The target is an HNH endonuclease, or possibly one domain of it, and the binder is an antibody Fv.

Target: MPPDVKFCYTCDSDEPHRPLTGKEKAWLKNRTGRRNVDEFLMCKAPSCRNVRTGFNKRPFDPVIRVPLPD

Starting binder: VH: EVQLVQSGAEVKKPGASVKVSCKASGYTLTSYYMYWVRQAPGQGLEWIGEIFTYEGETNFNEKFKSRATLTVDTSTSTAYLELSSLRSEDTAVYYCARLGRTDYWGQGTLVTVSS VL: DIQMTQSPSSLSASVGDRVTITCKASQNIDDYLAWFQQKPGKAPKGLIYSADTLLSGVPSRFSGSGSGTDFTLTISSLQPEDFATYYCQQNYKKPLTFGQGTKVEIK

This is the structural model for those sequences.
Amino acid sequence: MPPDVKFCYTCDSDEPHRPLTGKEKAWLKNRTGRRNVDEFLMCKAPSCRNVRTGFNKRPFDPVIRVPLPD
Amino acid sequence: EVQLVQSGAEVKKPGASVKVSCKASGYTLTSYYMYWVRQAPGQGLEWIGEIFTYEGETNFNEKFKSRATLTVDTSTSTAYLELSSLRSEDTAVYYCARLGRTDYWGQGTLVTVSS
Amino acid sequence: DIQMTQSPSSLSASVGDRVTITCKASQNIDDYLAWFQQKPGKAPKGLIYSADTLLSGVPSRFSGSGSGTDFTLTISSLQPEDFATYYCQQNYKKPLTFGQGTKVEIK
């Protein structure tokens, strides 16, 4: 599927995004205490890894960035 | 205007440590990863790691994990790379960067390790 | 570790030539591929990320393509300021790794 292009507020530009992987969802649940994180998308710009939902451009303050996988 | 200004060149003996600074201006340092790479003379680029202080997240190249420390001093908007137990093969130019749709690079810091 | 192998290691070309540089990953990296340009004595400069997305301010004569393991950087009409060494880099997983570089020289 083509990348989902959405605005990334930390990049201040439209950037490709992707859904979180299962490991990334588990991490985000633990980090935030949320029960459901399936709605989150991660920015694919270099060294960004910011997250948003379909309609919420800034779901976290301070910013949360998904760790780079091993 | 975003700028990254690095500390000056260093000459060290094997076994010593070096601490390279990277002072950021024009943006909030703690809101972005600070990226670190090095380049030995006449060689290609090598990733050292990156740090994002809000999350406490440091991503390291495992090659450097035992000898490298990445830190940020928010009061001075300065990122640091410290590399210990220096060897001759650590001779390189060290760069800091903030990557993104627009990237910003420090000018580089030459570290020379010689006996 | 994911090995990135560039071809060629060096090339000579004339102003106006179409230049193509390839980069091969030792395993699938989807589109997590960046291209950097570096001139002697200078810091690297990002050109492309996500395989085909130009950084801000990068001239449109630069383009990238590919996915999976095989990637290409193309300069459609080489200019005098394009003499540099070009590096690909994967940012799919740790450690982030660079290709060995491709030096582009003027004929």

The site runs across the target's T10 to R18, K44 to R49 and P62 to D70, with W27 and R31 on a neighbouring helix. Numbering is sequential along each chain, with no antibody scheme applied. Nothing here has been made or tested; structures and binding effects alike are computed. Each candidate is compared with the reference, the best design so far.

Light-chain Y49, a framework residue, hydrogen-bonds to target E15 and rests against A45 and P46. Would Y49->D change predicted binding?

Result: Yes, it is far weaker, and no reliable pose emerges. Aspartate probably fails to cover A45 and P46, while bringing negative charge near E15.

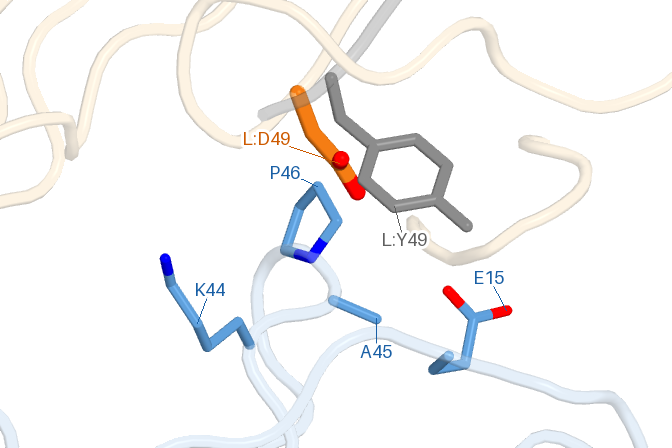
Light-chain Y49->D, with the old side chain gray, the new one orange and target E15, K44, A45 and P46 blue. Throughout, dashed lines are the polar contacts of just the one model drawn; the discussion ignores those that don't recur across predictions.

Heavy-chain G100 grazes target P46, while light-chain Y32 hydrogen-bonds to R18 and lies against R18 and K44. Is heavy-chain G100->D + light-chain Y32->F likely to strengthen binding?

Result: No, predicted binding is much weaker, with no dependable pose. Aspartate may crowd P46, and phenylalanine lacks the hydroxyl for R18, but we cannot separate the two effects.

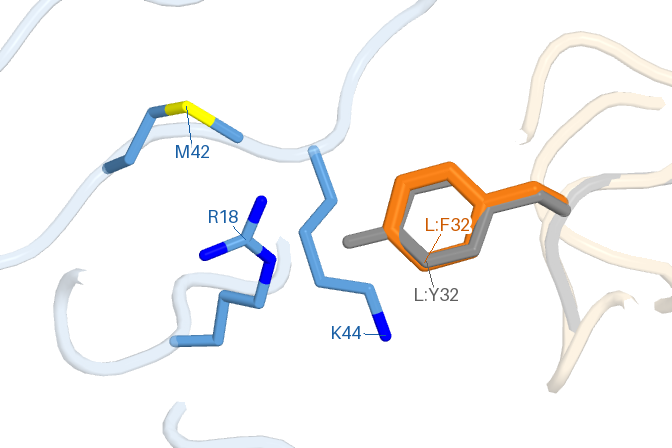
Light-chain Y32->F laid onto the reference pose, with target R18, M42 and K44.

Return to light-chain Y49, the partner of target E15, A45 and P46. True or false: Y49->E makes a weaker binder in the model.

Result: True, by a wide margin, and the pose is again uncertain. Extra length does not rescue an acid here, which suggests that the charge, the missing ring or both are responsible.

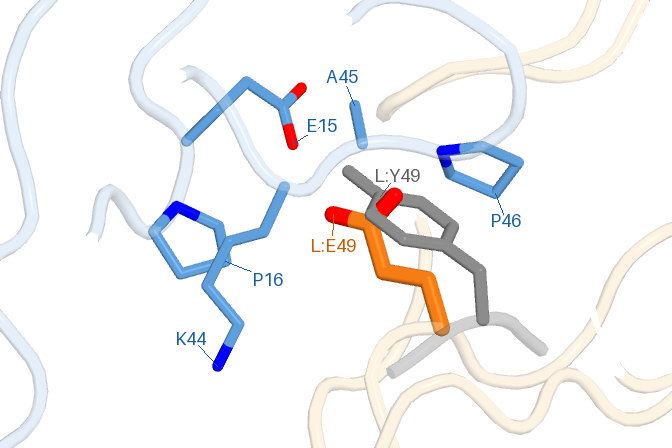
Light-chain Y49->E with target E15, P16, K44, A45 and P46.

Heavy-chain Y32 hydrogen-bonds to the backbone of target T10. Does Y32->F strengthen the predicted hold?

Result: No, it stays roughly level, and we keep the reference. Phenylalanine only brushes T10 and R65, while heavy-chain F52 picks up target V63. The lost hydrogen bond appears to be worth little.

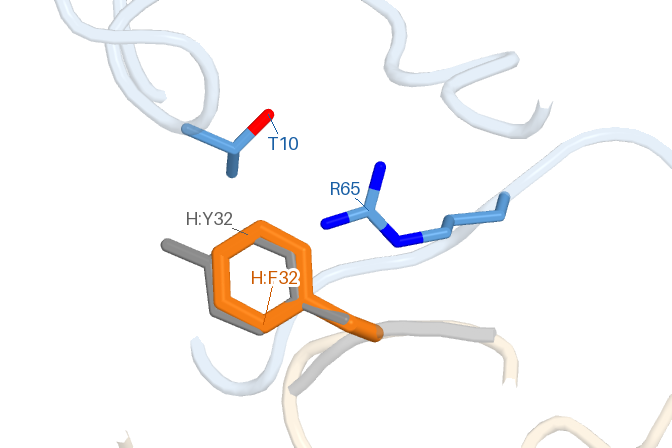
Heavy-chain Y32->F with target T10 and R65.

Heavy-chain F52 lies against target R65, and heavy-chain Y54 against P62. True or false: F52->A + Y54->R would boost predicted affinity.

Result: False; it falls, and the model finds no trustworthy pose. Losing two rings probably strips away packing, and arginine adds positive charge near R65, though neither edit can be blamed alone.

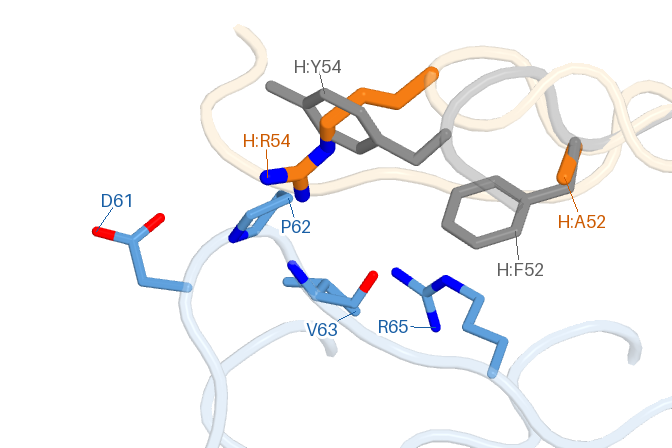
Heavy-chain F52->A + Y54->R laid onto the reference pose, with target D61, P62, V63 and R65.

Light-chain T53 has no lasting contact with the target. What happens to predicted binding with T53->I?

Result: It improves, and this candidate becomes the reference. Isoleucine reaches target P16, whose nonpolar ring plausibly suits a larger, greasier neighbour.

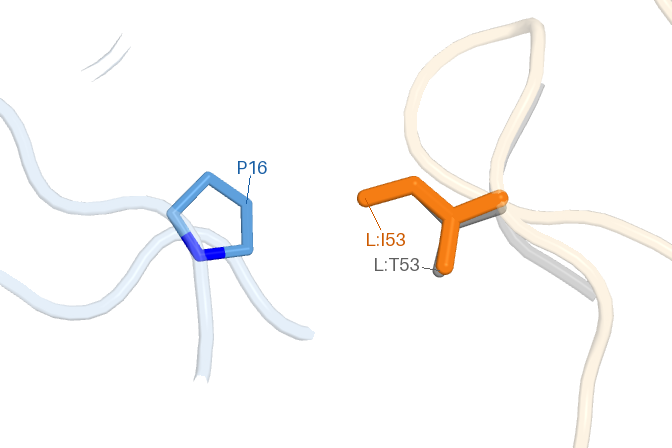
Light-chain T53->I with target P16.

Heavy-chain E55 forms a salt bridge with target R31. Would E55->F leave the modelled binding any different?

Result: Yes, it is stronger, so we carry F55 forward with light-chain I53. The phenylalanine makes no consistent contact, but heavy-chain E57 takes over the bridge to R31. Heavy-chain Y33 loses target R49, and heavy-chain Y54 loses P62. The handover may explain why the acid is dispensable, but the contacts do not explain the gain.

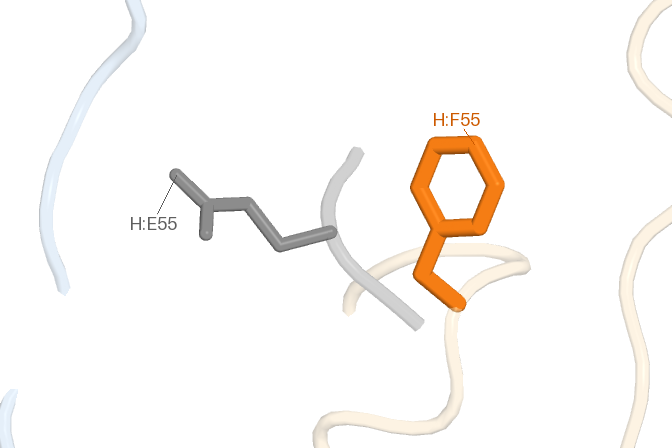
Heavy-chain E55->F, with the old binder laid onto the new pose and no target residue near enough to draw.

Heavy-chain S31 makes a backbone hydrogen bond to target R65. Is S31->G likely to strengthen binding?

Result: No, it probably weakens it. The bond survives, and heavy-chain Y33, Y54 and F55 even gain packing on target R49, P62 and R31, respectively. Contacts do not account for the loss; perhaps glycine makes the loop too flexible.

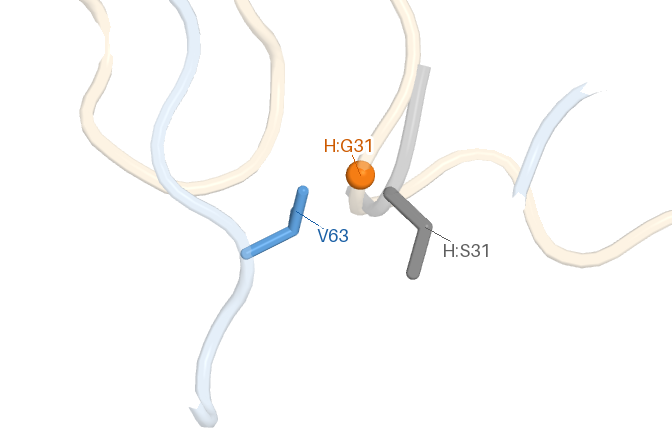
Heavy-chain S31->G with target V63.

Heavy-chain F52 now rests on target V63 and R65, while light-chain D52 has no regular partner. True or false: heavy-chain F52->Y + light-chain D52->N weakens predicted binding.

Result: False, it strengthens, and both edits enter the reference. Y52 keeps its packing and adds a hydrogen bond to the V63 backbone, while N52 stays out of steady contact. Heavy-chain Y33, Y54 and F55 pack on target R49, P62 and R31, respectively. The new hydroxyl is a tempting explanation, but neither edit is tested alone.

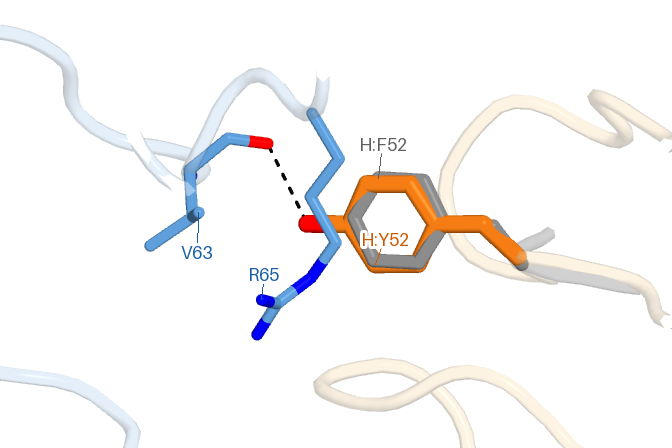
Heavy-chain F52->Y with target V63 and R65.

Heavy-chain Y35 only skims target S47. Does Y35->K strengthen the computed hold?

Result: No, it gets far weaker. Lysine also skims S47, but heavy-chain E50 loses its hydrogen bond to that serine and heavy-chain L99 leaves target P46. New packing on target I64 and P69 does not compensate. The tyrosine probably supports its neighbours in a way that a flexible, charged side chain cannot.

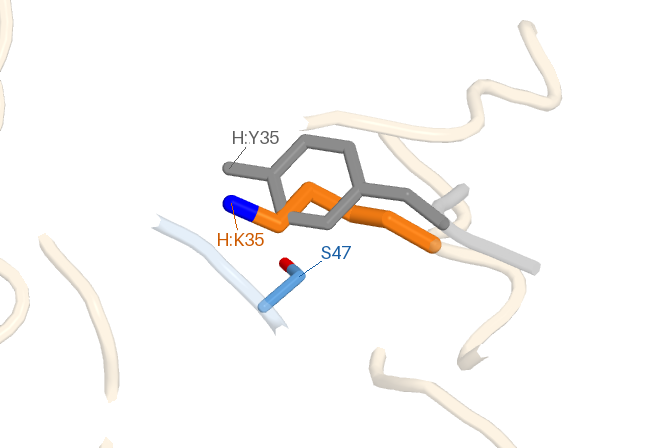
Heavy-chain Y35->K with target S47.

Heavy-chain N59 packs against target L68 and hydrogen-bonds to its backbone. True or false: N59->W would raise predicted affinity.

Result: False; it drops sharply. Tryptophan sits on target P67 instead. Heavy-chain W47 loses L68, heavy-chain E50 its bond to S47, and heavy-chain Y52 its packing on V63. The bulky ring seems to push the surrounding interface out of register.

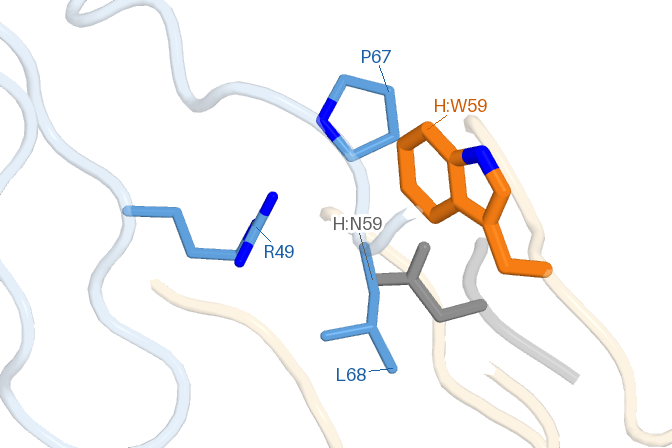
Heavy-chain N59->W with target R49, P67 and L68.

Light-chain Y32 hydrogen-bonds to target R18 and leans on K44. What happens to modelled binding with Y32->A?

Result: It gets weaker. Alanine keeps neither contact, and light-chain Y49 stops packing on target E15, although heavy-chain F55 gains I64. A methyl group is presumably too short to span R18 and K44.

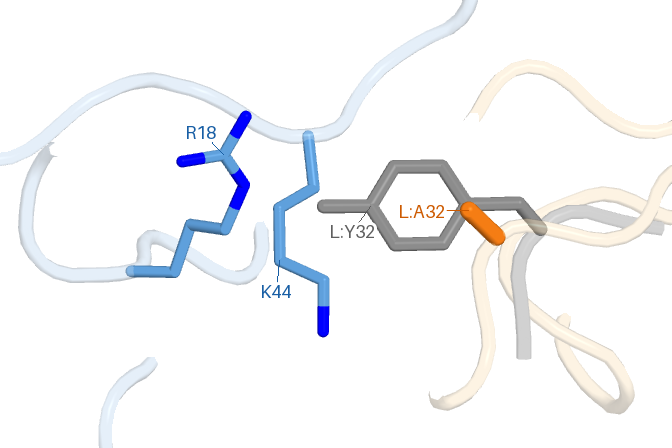
Light-chain Y32->A with target R18 and K44.

Stay with light-chain Y32 and its target partners R18 and K44. Would Y32->H alter predicted binding?

Result: Yes, it weakens. Histidine touches R18 but lacks the hydrogen bond and the K44 contact, and light-chain Y49 again loses its packing on E15. A ring alone seems insufficient; tyrosine's reach and hydroxyl probably both help.

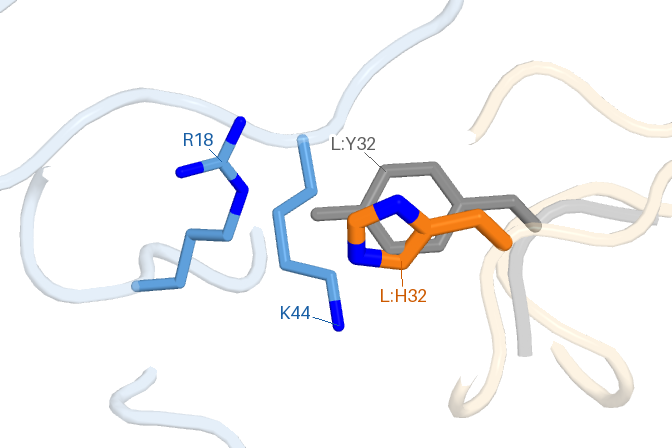
Light-chain Y32->H with target R18 and K44.

Heavy-chain L99 sits against target P46. Is L99->V likely to improve binding?

Result: No, the prediction is weaker. Valine still meets P46 and heavy-chain F55 gains target I64, but heavy-chain Y52 loses packing on V63 and light-chain Y49 on E15. The shorter side chain may shift how the target is seated.

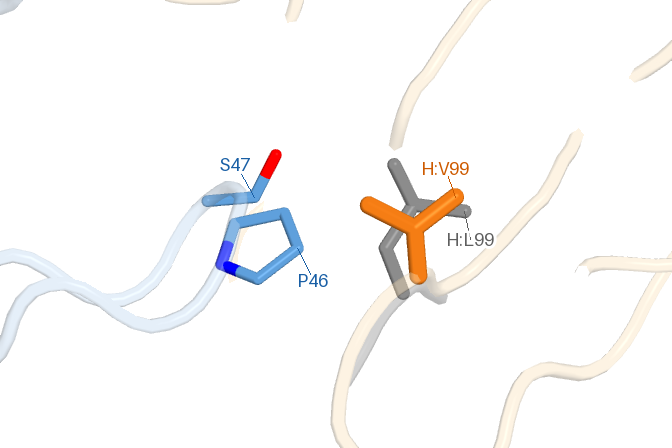
Heavy-chain L99->V with target P46 and S47.

Consider again heavy-chain S31, whose backbone bonds to target R65. True or false: S31->M makes a weaker binder in the model.

Result: False; predicted binding barely shifts, and the reference stands. Methionine keeps the backbone bond. Taken with glycine, this suggests that having a side chain matters more here than its identity.

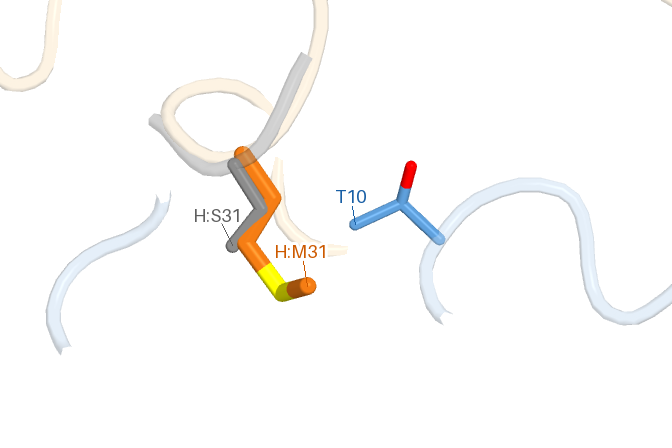
Heavy-chain S31->M with target T10.

Heavy-chain E50 hydrogen-bonds to target S47 and forms a salt bridge with R49. Does E50->I strengthen the predicted hold?

Result: No, it becomes much weaker. Isoleucine merely brushes S47 and L68. Heavy-chain Y33 and Y52 find backbone bonds to target P46 and S47, but Y33 loses R49 and R65, and heavy-chain W47 loses L68. A nonpolar side chain presumably cannot replace a carboxylate that serves both a hydroxyl and a positive charge.

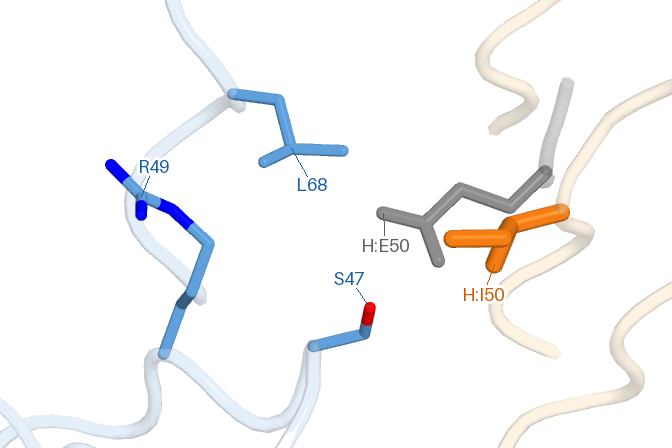
Heavy-chain E50->I with target S47, R49 and L68.

The best design overall carries heavy-chain F52->Y + E55->F and light-chain D52->N + T53->I. It is predicted to bind far better than the start, and its modelled interface is confident.

Final binder: VH: EVQLVQSGAEVKKPGASVKVSCKASGYTLTSYYMYWVRQAPGQGLEWIGEIYTYFGETNFNEKFKSRATLTVDTSTSTAYLELSSLRSEDTAVYYCARLGRTDYWGQGTLVTVSS VL: DIQMTQSPSSLSASVGDRVTITCKASQNIDDYLAWFQQKPGKAPKGLIYSANILLSGVPSRFSGSGSGTDFTLTISSLQPEDFATYYCQQNYKKPLTFGQGTKVEIK

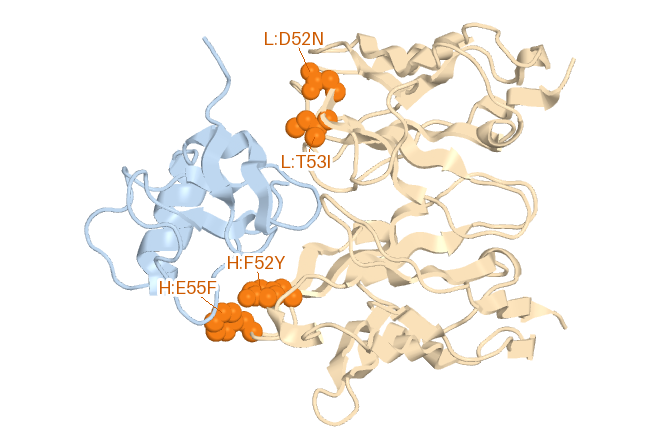
The final complex, with the target pale blue, the binder pale orange and the changed side chains as orange spheres.

So what does this target want? Around target P46 to R49, the predictions favor an acid at heavy-chain 50, leucine at heavy-chain 99 and a supporting tyrosine at heavy-chain 35. They favor tyrosine at light-chain 49 for target E15, A45 and P46, tyrosine at light-chain 32 for R18 and K44, and a compact polar residue at heavy-chain 59 for L68.

Predicted gains come with isoleucine at light-chain 53 beside target P16, phenylalanine at heavy-chain 55 near R31 and P62, and tyrosine at heavy-chain 52 against V63 and R65, the last only tested alongside light-chain N52. Heavy-chain R101 and light-chain D31 and K94 form salt bridges with target E15, K44 and D70, respectively, but their worth is untested.

The predictions tolerate methionine at heavy-chain 31 and phenylalanine at heavy-chain 32. They disfavor acids at light-chain 49, smaller residues at light-chain 32 or heavy-chain 99, and, along the heavy chain, glycine at 31, lysine at 35, isoleucine at 50 and tryptophan at 59.